# A minibinder for a Myrtoideae TF-B3 domain-containing protein

Our target was a TF-B3 domain-containing protein from Myrtoideae.

Target sequence: MEKRLTHSDLGHLSRLLIGQDLVKSHFLRWMSEETVRQVESGQGADVIVRDMDTSSEHRLVFVFWASSGSYVLKGGWIKEFVKRRGLATGDEVGIYWEPIASEFHFSLLHRAN

Starting minibinder: SLTIRVYLRDGRLVIEVRASGRRAREYAAFIEQVQQFYKRGKPSEATVRSYQEYARRVERALQ

Predicted starting complex, target first:
Amino acid sequence: MEKRLTHSDLGHLSRLLIGQDLVKSHFLRWMSEETVRQVESGQGADVIVRDMDTSSEHRLVFVFWASSGSYVLKGGWIKEFVKRRGLATGDEVGIYWEPIASEFHFSLLHRAN
Amino acid sequence: SLTIRVYLRDGRLVIEVRASGRRAREYAAFIEQVQQFYKRGKPSEATVRSYQEYARRVERALQ
Repeated sequence: MEKRLTHSDLGHLSRLLIGQDLVKSHFLRWMSEETVRQVESGQGADVIVRDMDTSSEHRLVFVFWASSGSYVLKGGWIKEFVKRRGLATGDEVGIYWEPIASEFHFSLLHRAN
Repeated sequence: SLTIRVYLRDGRLVIEVRASGRRAREYAAFIEQVQQFYKRGKPSEATVRSYQEYARRVERALQ
């Protein structure tokens, strides 16, 4: 899926917010039952997010926050991606779940400026 | 079986998938979605190499 980063994705919450419809249509159907259970339990699943532009691996947590009805990638999002890559509001990123390696793949697709 | 080729064409990342079997065909459909990420921009050489290495990993996993 593609996402244009918002101010809140760069903010103090240290998380990337992903809409429910996108998660259900692009990620959950490819994940194992155990991974989905962990994600939706509120505990979250430890995941690898591979940066395809830098060929590096980063550990984050993918979790459903029942209180807000949102899925998020958290647990280092600011340090591992925003700061490391110089991400800014309006940048477009691509994220997909790769079912063979059981990991997310990340790419920076467009800089806003 | 599954064969994946990754290259640039007109500044876009192309992932060509040749597949047989149900799992391989499902994965081919998934890879076509990934191609849409680069329809508007040219990926770096490092990005292309990352996808080429990834293609080899997937081919080995599905043999």

Every structure here was computed, and every judgment about binding came from those predicted structures rather than from measurement.

## The two helices and their connecting loop

We began with V34I+Y51W, whose predicted affinity about equalled that of the starting design, our template. On the binder's first helix, Ile34 rested against target Tyr96, just as valine had. On the second, Trp51 kept the old tyrosine's contact with target Met52 and also reached Tyr96. The extra bulk fitted, but brought no evident benefit, so the template stayed.

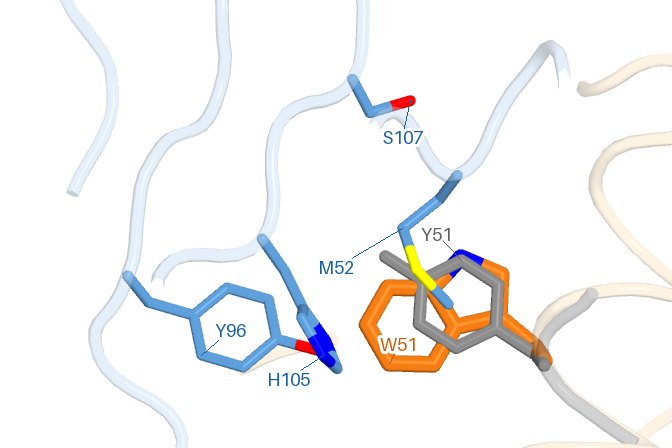
Y51W near target Met52, Tyr96, His105 and Ser107, with the old side chain in gray, the new one in orange and target residues in blue. The close-ups each come from a single predicted structure, whose polar contacts are dashed; only those that persist from model to model count as bonds in the text.

R40H+S50Q was worth a look, because it impaired predicted binding. In the binder's loop, Arg40 had formed a salt bridge with target Glu92, whereas histidine found no steady partner. On the second helix, Gln50 kept serine's hydrogen bond to the backbone of target Met52 and added bonds to the Asp51 backbone and to Ser55. More hydrogen bonds had not made a better design, though we could not tell which replacement was responsible.

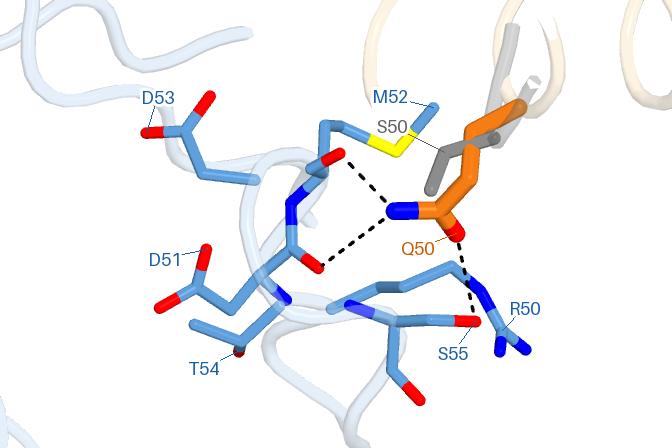
S50Q beside the target stretch from Arg50 to Ser55.

## The first helix at target Trp30 and Tyr96

F30H likely favored complex formation, and by a large margin. The binder's Phe30 had lain against target Trp30 and the run from Tyr96 to Pro99. Histidine still packed against Trp30, Tyr96 and Pro99, but its ring nitrogens allowed hydrogen bonds to Trp30 and the backbone of Trp97. The inference was that this site suited a flat ring that could also satisfy polar groups. Elsewhere, binder Gln33 gained contact with Tyr96, and binder Ser50 bonded to target Ser55. This variant became the template.

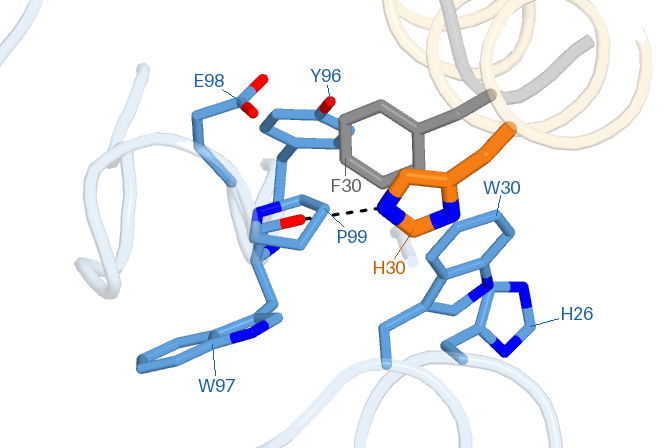
F30H among target His26, Trp30, Tyr96, Trp97, Glu98 and Pro99.

Versus that template, H30F+S50R was probably the weaker binder. Restoring phenylalanine removed the hydrogen bonds to target Trp30 and Trp97. Binder Arg50 gave up serine's bonds to target Met52 and Ser55, bonding instead to the Asp53 backbone. The whole binder shifted, and its Phe37 lost touch with target Gly94 and Leu109. The result agreed with the value of His30, but left arginine's own effect uncertain.

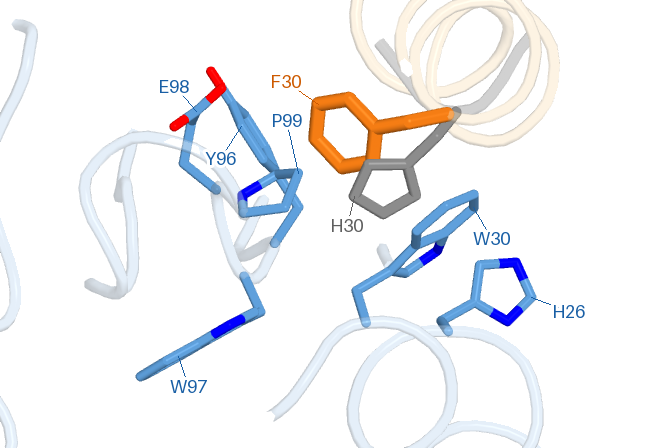
H30F with target His26, Trp30 and Tyr96 through Pro99.

## Around target His105 and Ser107

The predicted affinity conferred by Y38T trailed far behind the template's. Tyr38, near the end of the binder's first helix, had hydrogen-bonded to target Ser107 and leaned on Leu109. Threonine also carries a hydroxyl, but was apparently too short to deliver it, and made no lasting contact. Further along the helix, binder His30 lost its bond to target Trp30 and its contact with Tyr96.

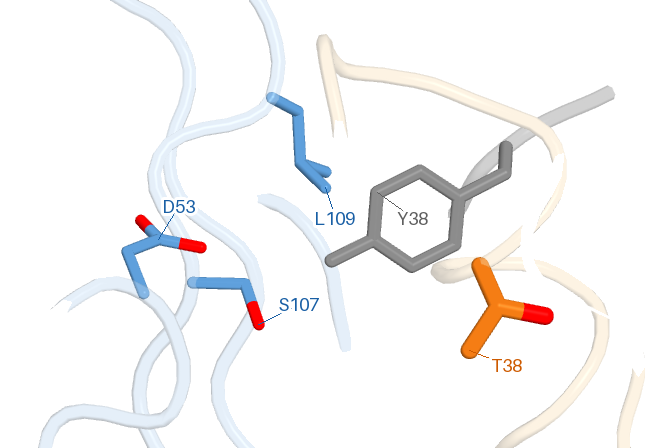
Y38T near target Asp53, Ser107 and Leu109.

Y51H+Y54F deserved attention, because it improved modelled binding. Both positions lay on the binder's second helix. His51 kept the contact with target Met52, but not the hydrogen bond that Tyr51 had made to Ser107 in the template. Phe54 gave up tyrosine's bond to target Glu98, still packed against Glu98 and His105, and added Ala101 and Glu103. Binder Tyr38 also settled against Ser107. Closer packing may have outweighed the lost hydrogen bonds, although neither replacement was tested alone. Both joined His30 in the new template.

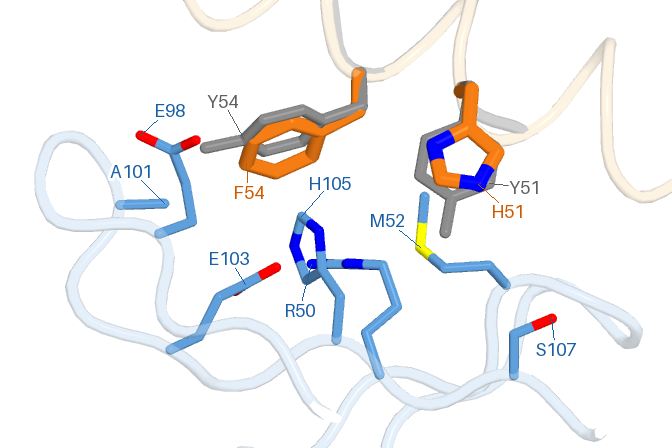
Y51H+Y54F with target Met52, Glu98, Ala101, Glu103, His105 and Ser107.

## The patch at target Gly94 and Leu109

A29E+F37M likely disfavored complex formation, and strongly. On the binder's first helix, Ala29 had made no regular contact, and glutamate only grazed target Arg29. Phe37, by contrast, had covered a broad patch formed by target Met1, Glu2, Gly94, Ile95, Tyr96 and Leu109. Methionine reached most of it but missed Leu109, while binder His30 and Ile31 came away from Tyr96.

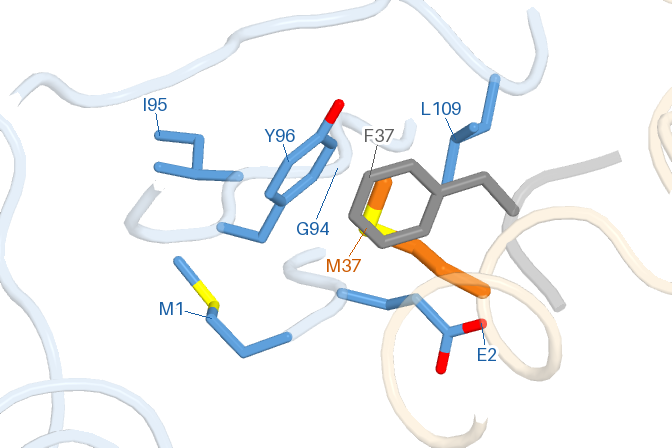
F37M, from A29E+F37M, against target Met1, Glu2, Gly94, Ile95, Tyr96 and Leu109.

Versus the template, F37M alone was probably a much weaker binder too, so the glutamate was not needed for that loss. Met37 missed target Leu109 and, this time, Ile95. Binder His30 and Ile31 again left target Tyr96, and a new hydrogen bond from binder His51 to Tyr96 did not compensate. Glycine has no side chain, so the surface at Gly94 plausibly suited a broad, rigid ring better than a narrow, flexible chain.

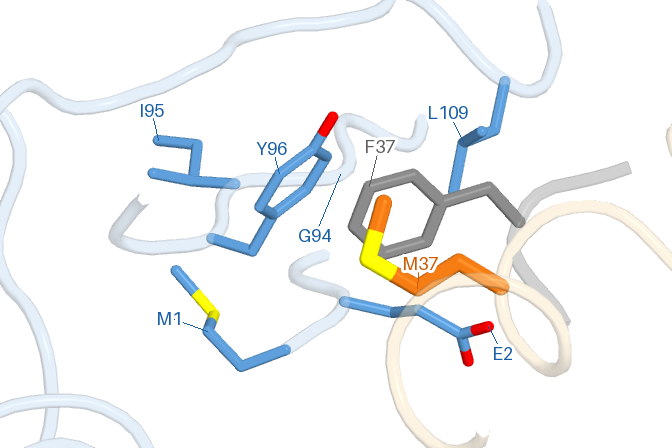
F37M alone beside target Met1, Glu2, Gly94, Ile95, Tyr96 and Leu109.

## The second helix along target Met52 to Ser55

The computed affinity conferred by S50N fell far below the template's. The binder's Ser50 had packed against target Met52 while hydrogen-bonding to its backbone and to Ser55. Asparagine kept the backbone bond, but lost the Met52 packing and merely touched Ser55. Binder Tyr38 also stopped packing against target Ser107 and Leu109. Perhaps only a very small side chain let both helices sit properly.

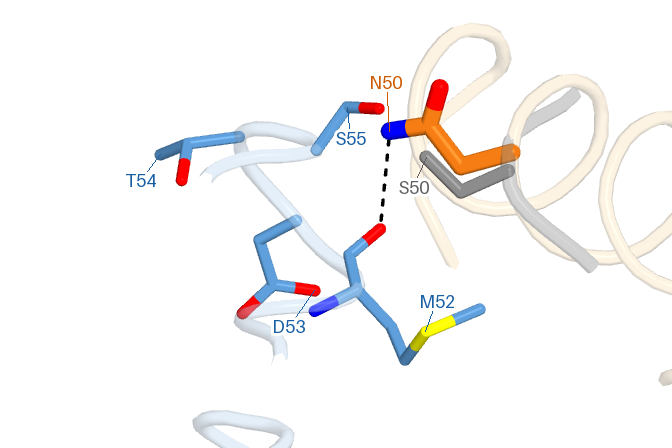
S50N alongside target Met52, Asp53, Thr54 and Ser55.

S50N+F54H merited a look, because it weakened predicted binding, though less severely than S50N alone. Binder Asn50 retained the Met52 packing here, but still lacked the bond to target Ser55. Binder His54 hydrogen-bonded to target Glu98 while losing phenylalanine's contacts with Ala101 and Glu103. These contacts did not clearly explain the milder loss, and the template stood.

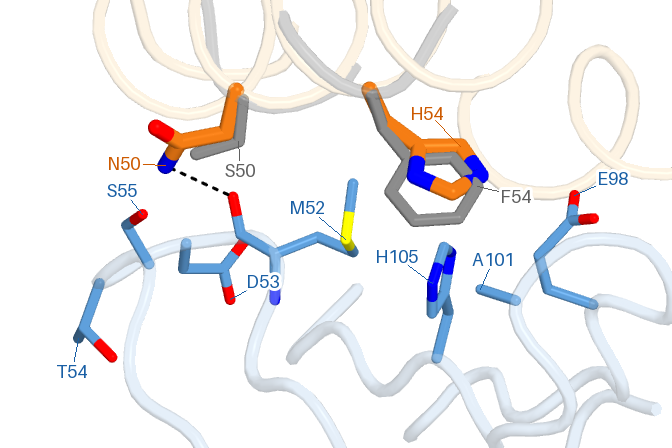
S50N+F54H with target Met52 through Ser55, Glu98, Ala101 and His105.

## The loop and the end of the first helix

G41A likely left complex formation about where it was. In the binder's loop, Gly41 had only brushed target His110, and alanine only brushed Leu109. There seemed to be room for a methyl group but little for it to do, so we kept glycine.

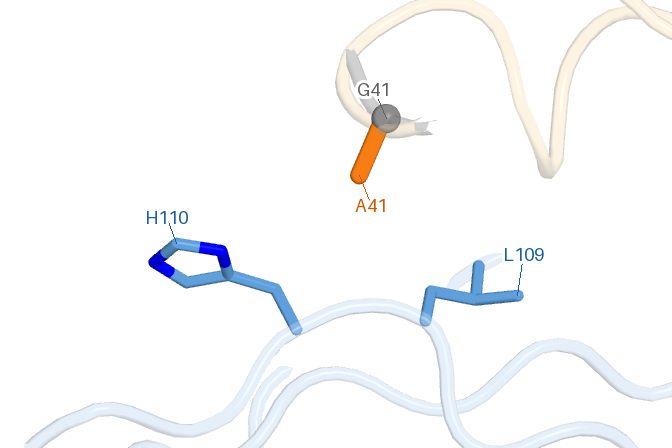
G41A near target Leu109 and His110.

Versus the template, the V34T variant was probably a far weaker binder. Threonine is nearly valine's shape, and it still touched target Tyr96, but it put a hydroxyl where a methyl group had been. Binder His30 and Ile31 lost Tyr96, and binder Phe37 lost target Gly94. Since isoleucine had been tolerated in an earlier pair, the likely requirement at position 34 was a nonpolar surface against the tyrosine ring.

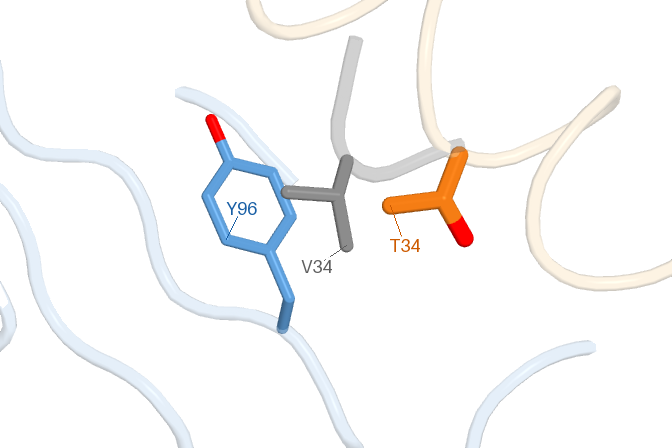
V34T against target Tyr96, with the old binder laid onto the new pose.

The modelled affinity conferred by F37Y trailed the template's. Binder Tyr37 kept most of phenylalanine's contacts, including target Leu109, and hydrogen-bonded to the backbones of Met1 and Ile95. However, it no longer packed against Ile95, and neighboring binder Tyr38 lost its packing on target Ser107. Keeping the ring may have made this gentler than F37M, but the hydroxyl apparently cost more in fit or lost hydration than its bonds repaid.

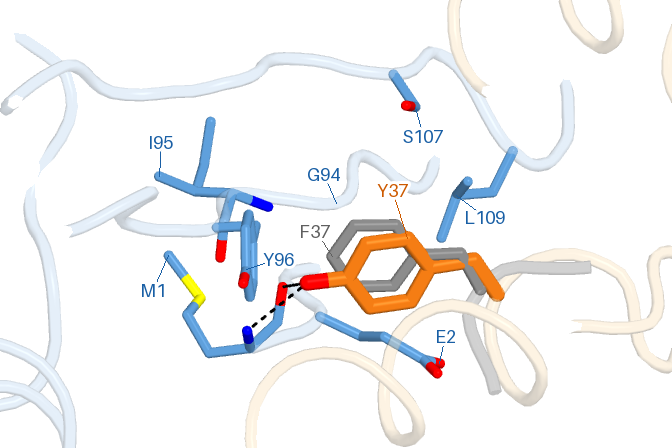
F37Y among target Met1, Glu2, Gly94, Ile95, Tyr96, Ser107 and Leu109.

R40Q was instructive, because it hardly moved predicted binding. The binder's Arg40 had paired with target Glu92 and touched His110, but had also sat near the like charge of target Arg4. Glutamine kept no steady contact. Attraction and repulsion may have roughly cancelled, or this loop position may simply have mattered little. Arginine stayed in the template.

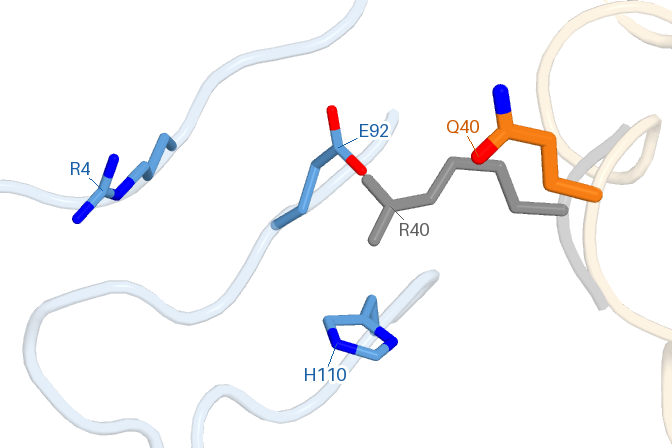
R40Q near target Arg4, Glu92 and His110.

## Both helices against the target's strands

F37M+S50N likely disfavored complex formation by a wide margin, as each replacement had alone. Binder Met37 again missed target Leu109, and binder Asn50 again lacked the hydrogen bond to target Ser55. Binder Gln33 and His51 found new hydrogen bonds, but His30 and Ile31 lost contact with target Tyr96. Neither replacement rescued the other.

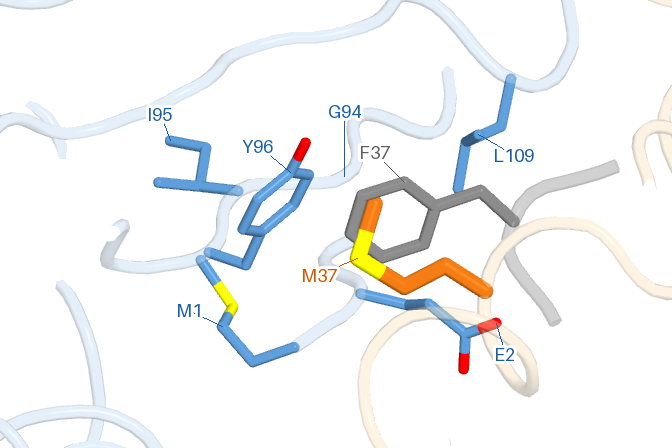
F37M, from F37M+S50N, with target Met1, Glu2, Gly94, Ile95, Tyr96 and Leu109.

Versus the template, Y38R was probably much the weaker binder. Arginine had the length that threonine lacked, yet it lay against target Tyr96 and abandoned tyrosine's contacts with Ser107 and Leu109. Binder His30 and Ile31 lost Tyr96, and binder Phe37 lost target Gly94. Reach and hydrogen-bonding capacity were evidently not enough without the right shape.

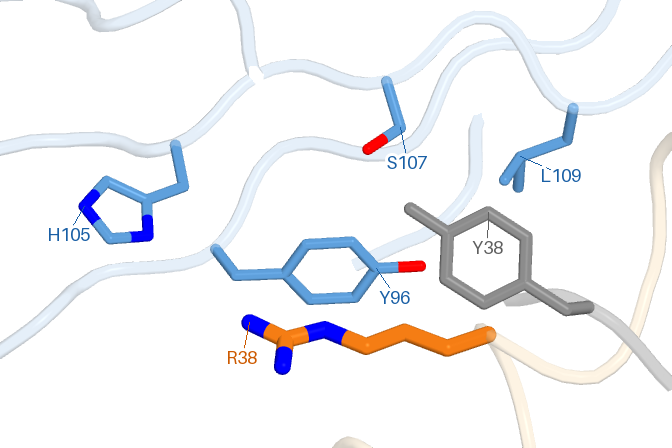
Y38R with target Tyr96, His105, Ser107 and Leu109.

The predicted affinity conferred by Y38F also lagged far behind the template's. Here only the hydroxyl was removed. The binder's ring still touched target Leu109, but lost Ser107 and contacted Tyr96, and binder His30, Ile31 and Phe37 lost the same contacts as with arginine. Threonine, arginine and phenylalanine had all forfeited the hydrogen bond to Ser107, suggesting that this bond helped position the whole first helix.

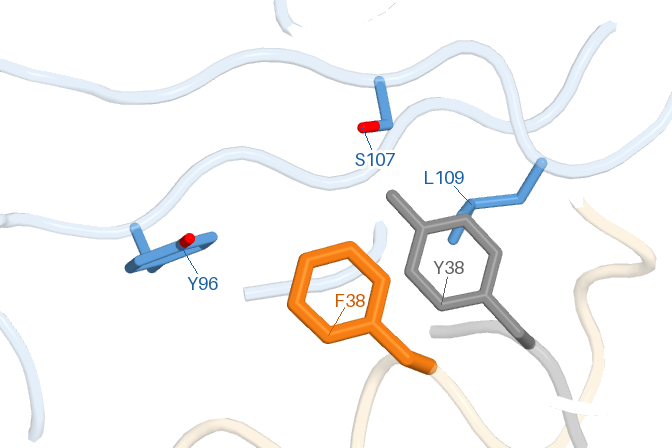
Y38F beside target Tyr96, Ser107 and Leu109.

F37M+G41A repaid a look, because it reduced computed binding, though less sharply than F37M alone. Binder Met37 once more missed target Leu109, but binder Ala41 now packed against that leucine, perhaps partly replacing the contact phenylalanine had supplied. Binder His30 and Ile31 still lost target Tyr96, and the template was retained.

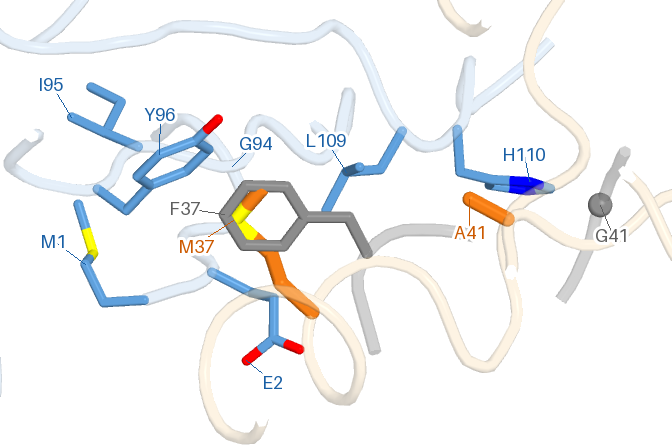
F37M+G41A with target Met1, Glu2, Gly94, Ile95, Tyr96, Leu109 and His110.

## The second helix at target Ile100

V58Y likely disfavored complex formation to a large degree. The binder's Val58 had made a compact nonpolar contact with target Ile100. Tyrosine kept that contact and extended to Glu98, but binder Phe54 lost target Glu103, and binder Ile31 lost target Tyr96. The larger ring may have crowded its neighbors out of place.

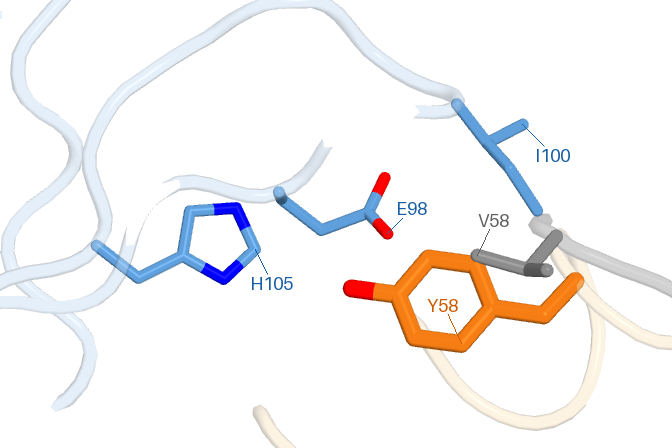
V58Y near target Glu98, Ile100 and His105.

## What this target wants from a binder

The best design carried F30H+Y51H+Y54F. Its interface was modelled with confidence, and it was predicted to bind far better than the starting design.

Final minibinder: SLTIRVYLRDGRLVIEVRASGRRAREYAAHIEQVQQFYKRGKPSEATVRSHQEFARRVERALQ

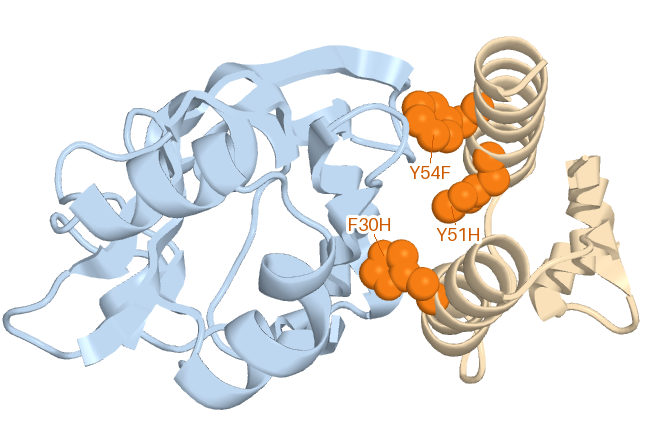
The final complex, with the target in pale blue, the binder in pale orange and side chains that differ from the start as orange spheres.

On the binder's first helix, the predictions favored His30 for packing and hydrogen bonds at target Trp30 and Trp97, a nonpolar residue at 34 against Tyr96, Phe37 across the Gly94 and Leu109 patch, and Tyr38 with its hydroxyl on Ser107. Binder Tyr27 also contacted target Glu98 through Ile100, but was never varied.

On the second helix, they favored a small Ser50 bonding to target Met52 and Ser55, the pair His51 and Phe54 against Met52 and the surface around His105, and a compact Val58 against Ile100. The loop was more forgiving, accepting glutamine at 40 or alanine at 41.

The predictions argued against a polar residue at binder position 34, methionine or tyrosine at 37, losing the tyrosine at 38, and added bulk at 50 or 58. They also warned against judging a replacement by its new hydrogen bonds alone, since many of the variants predicted to be weaker gained a bond while losing the first helix's packing against target Tyr96.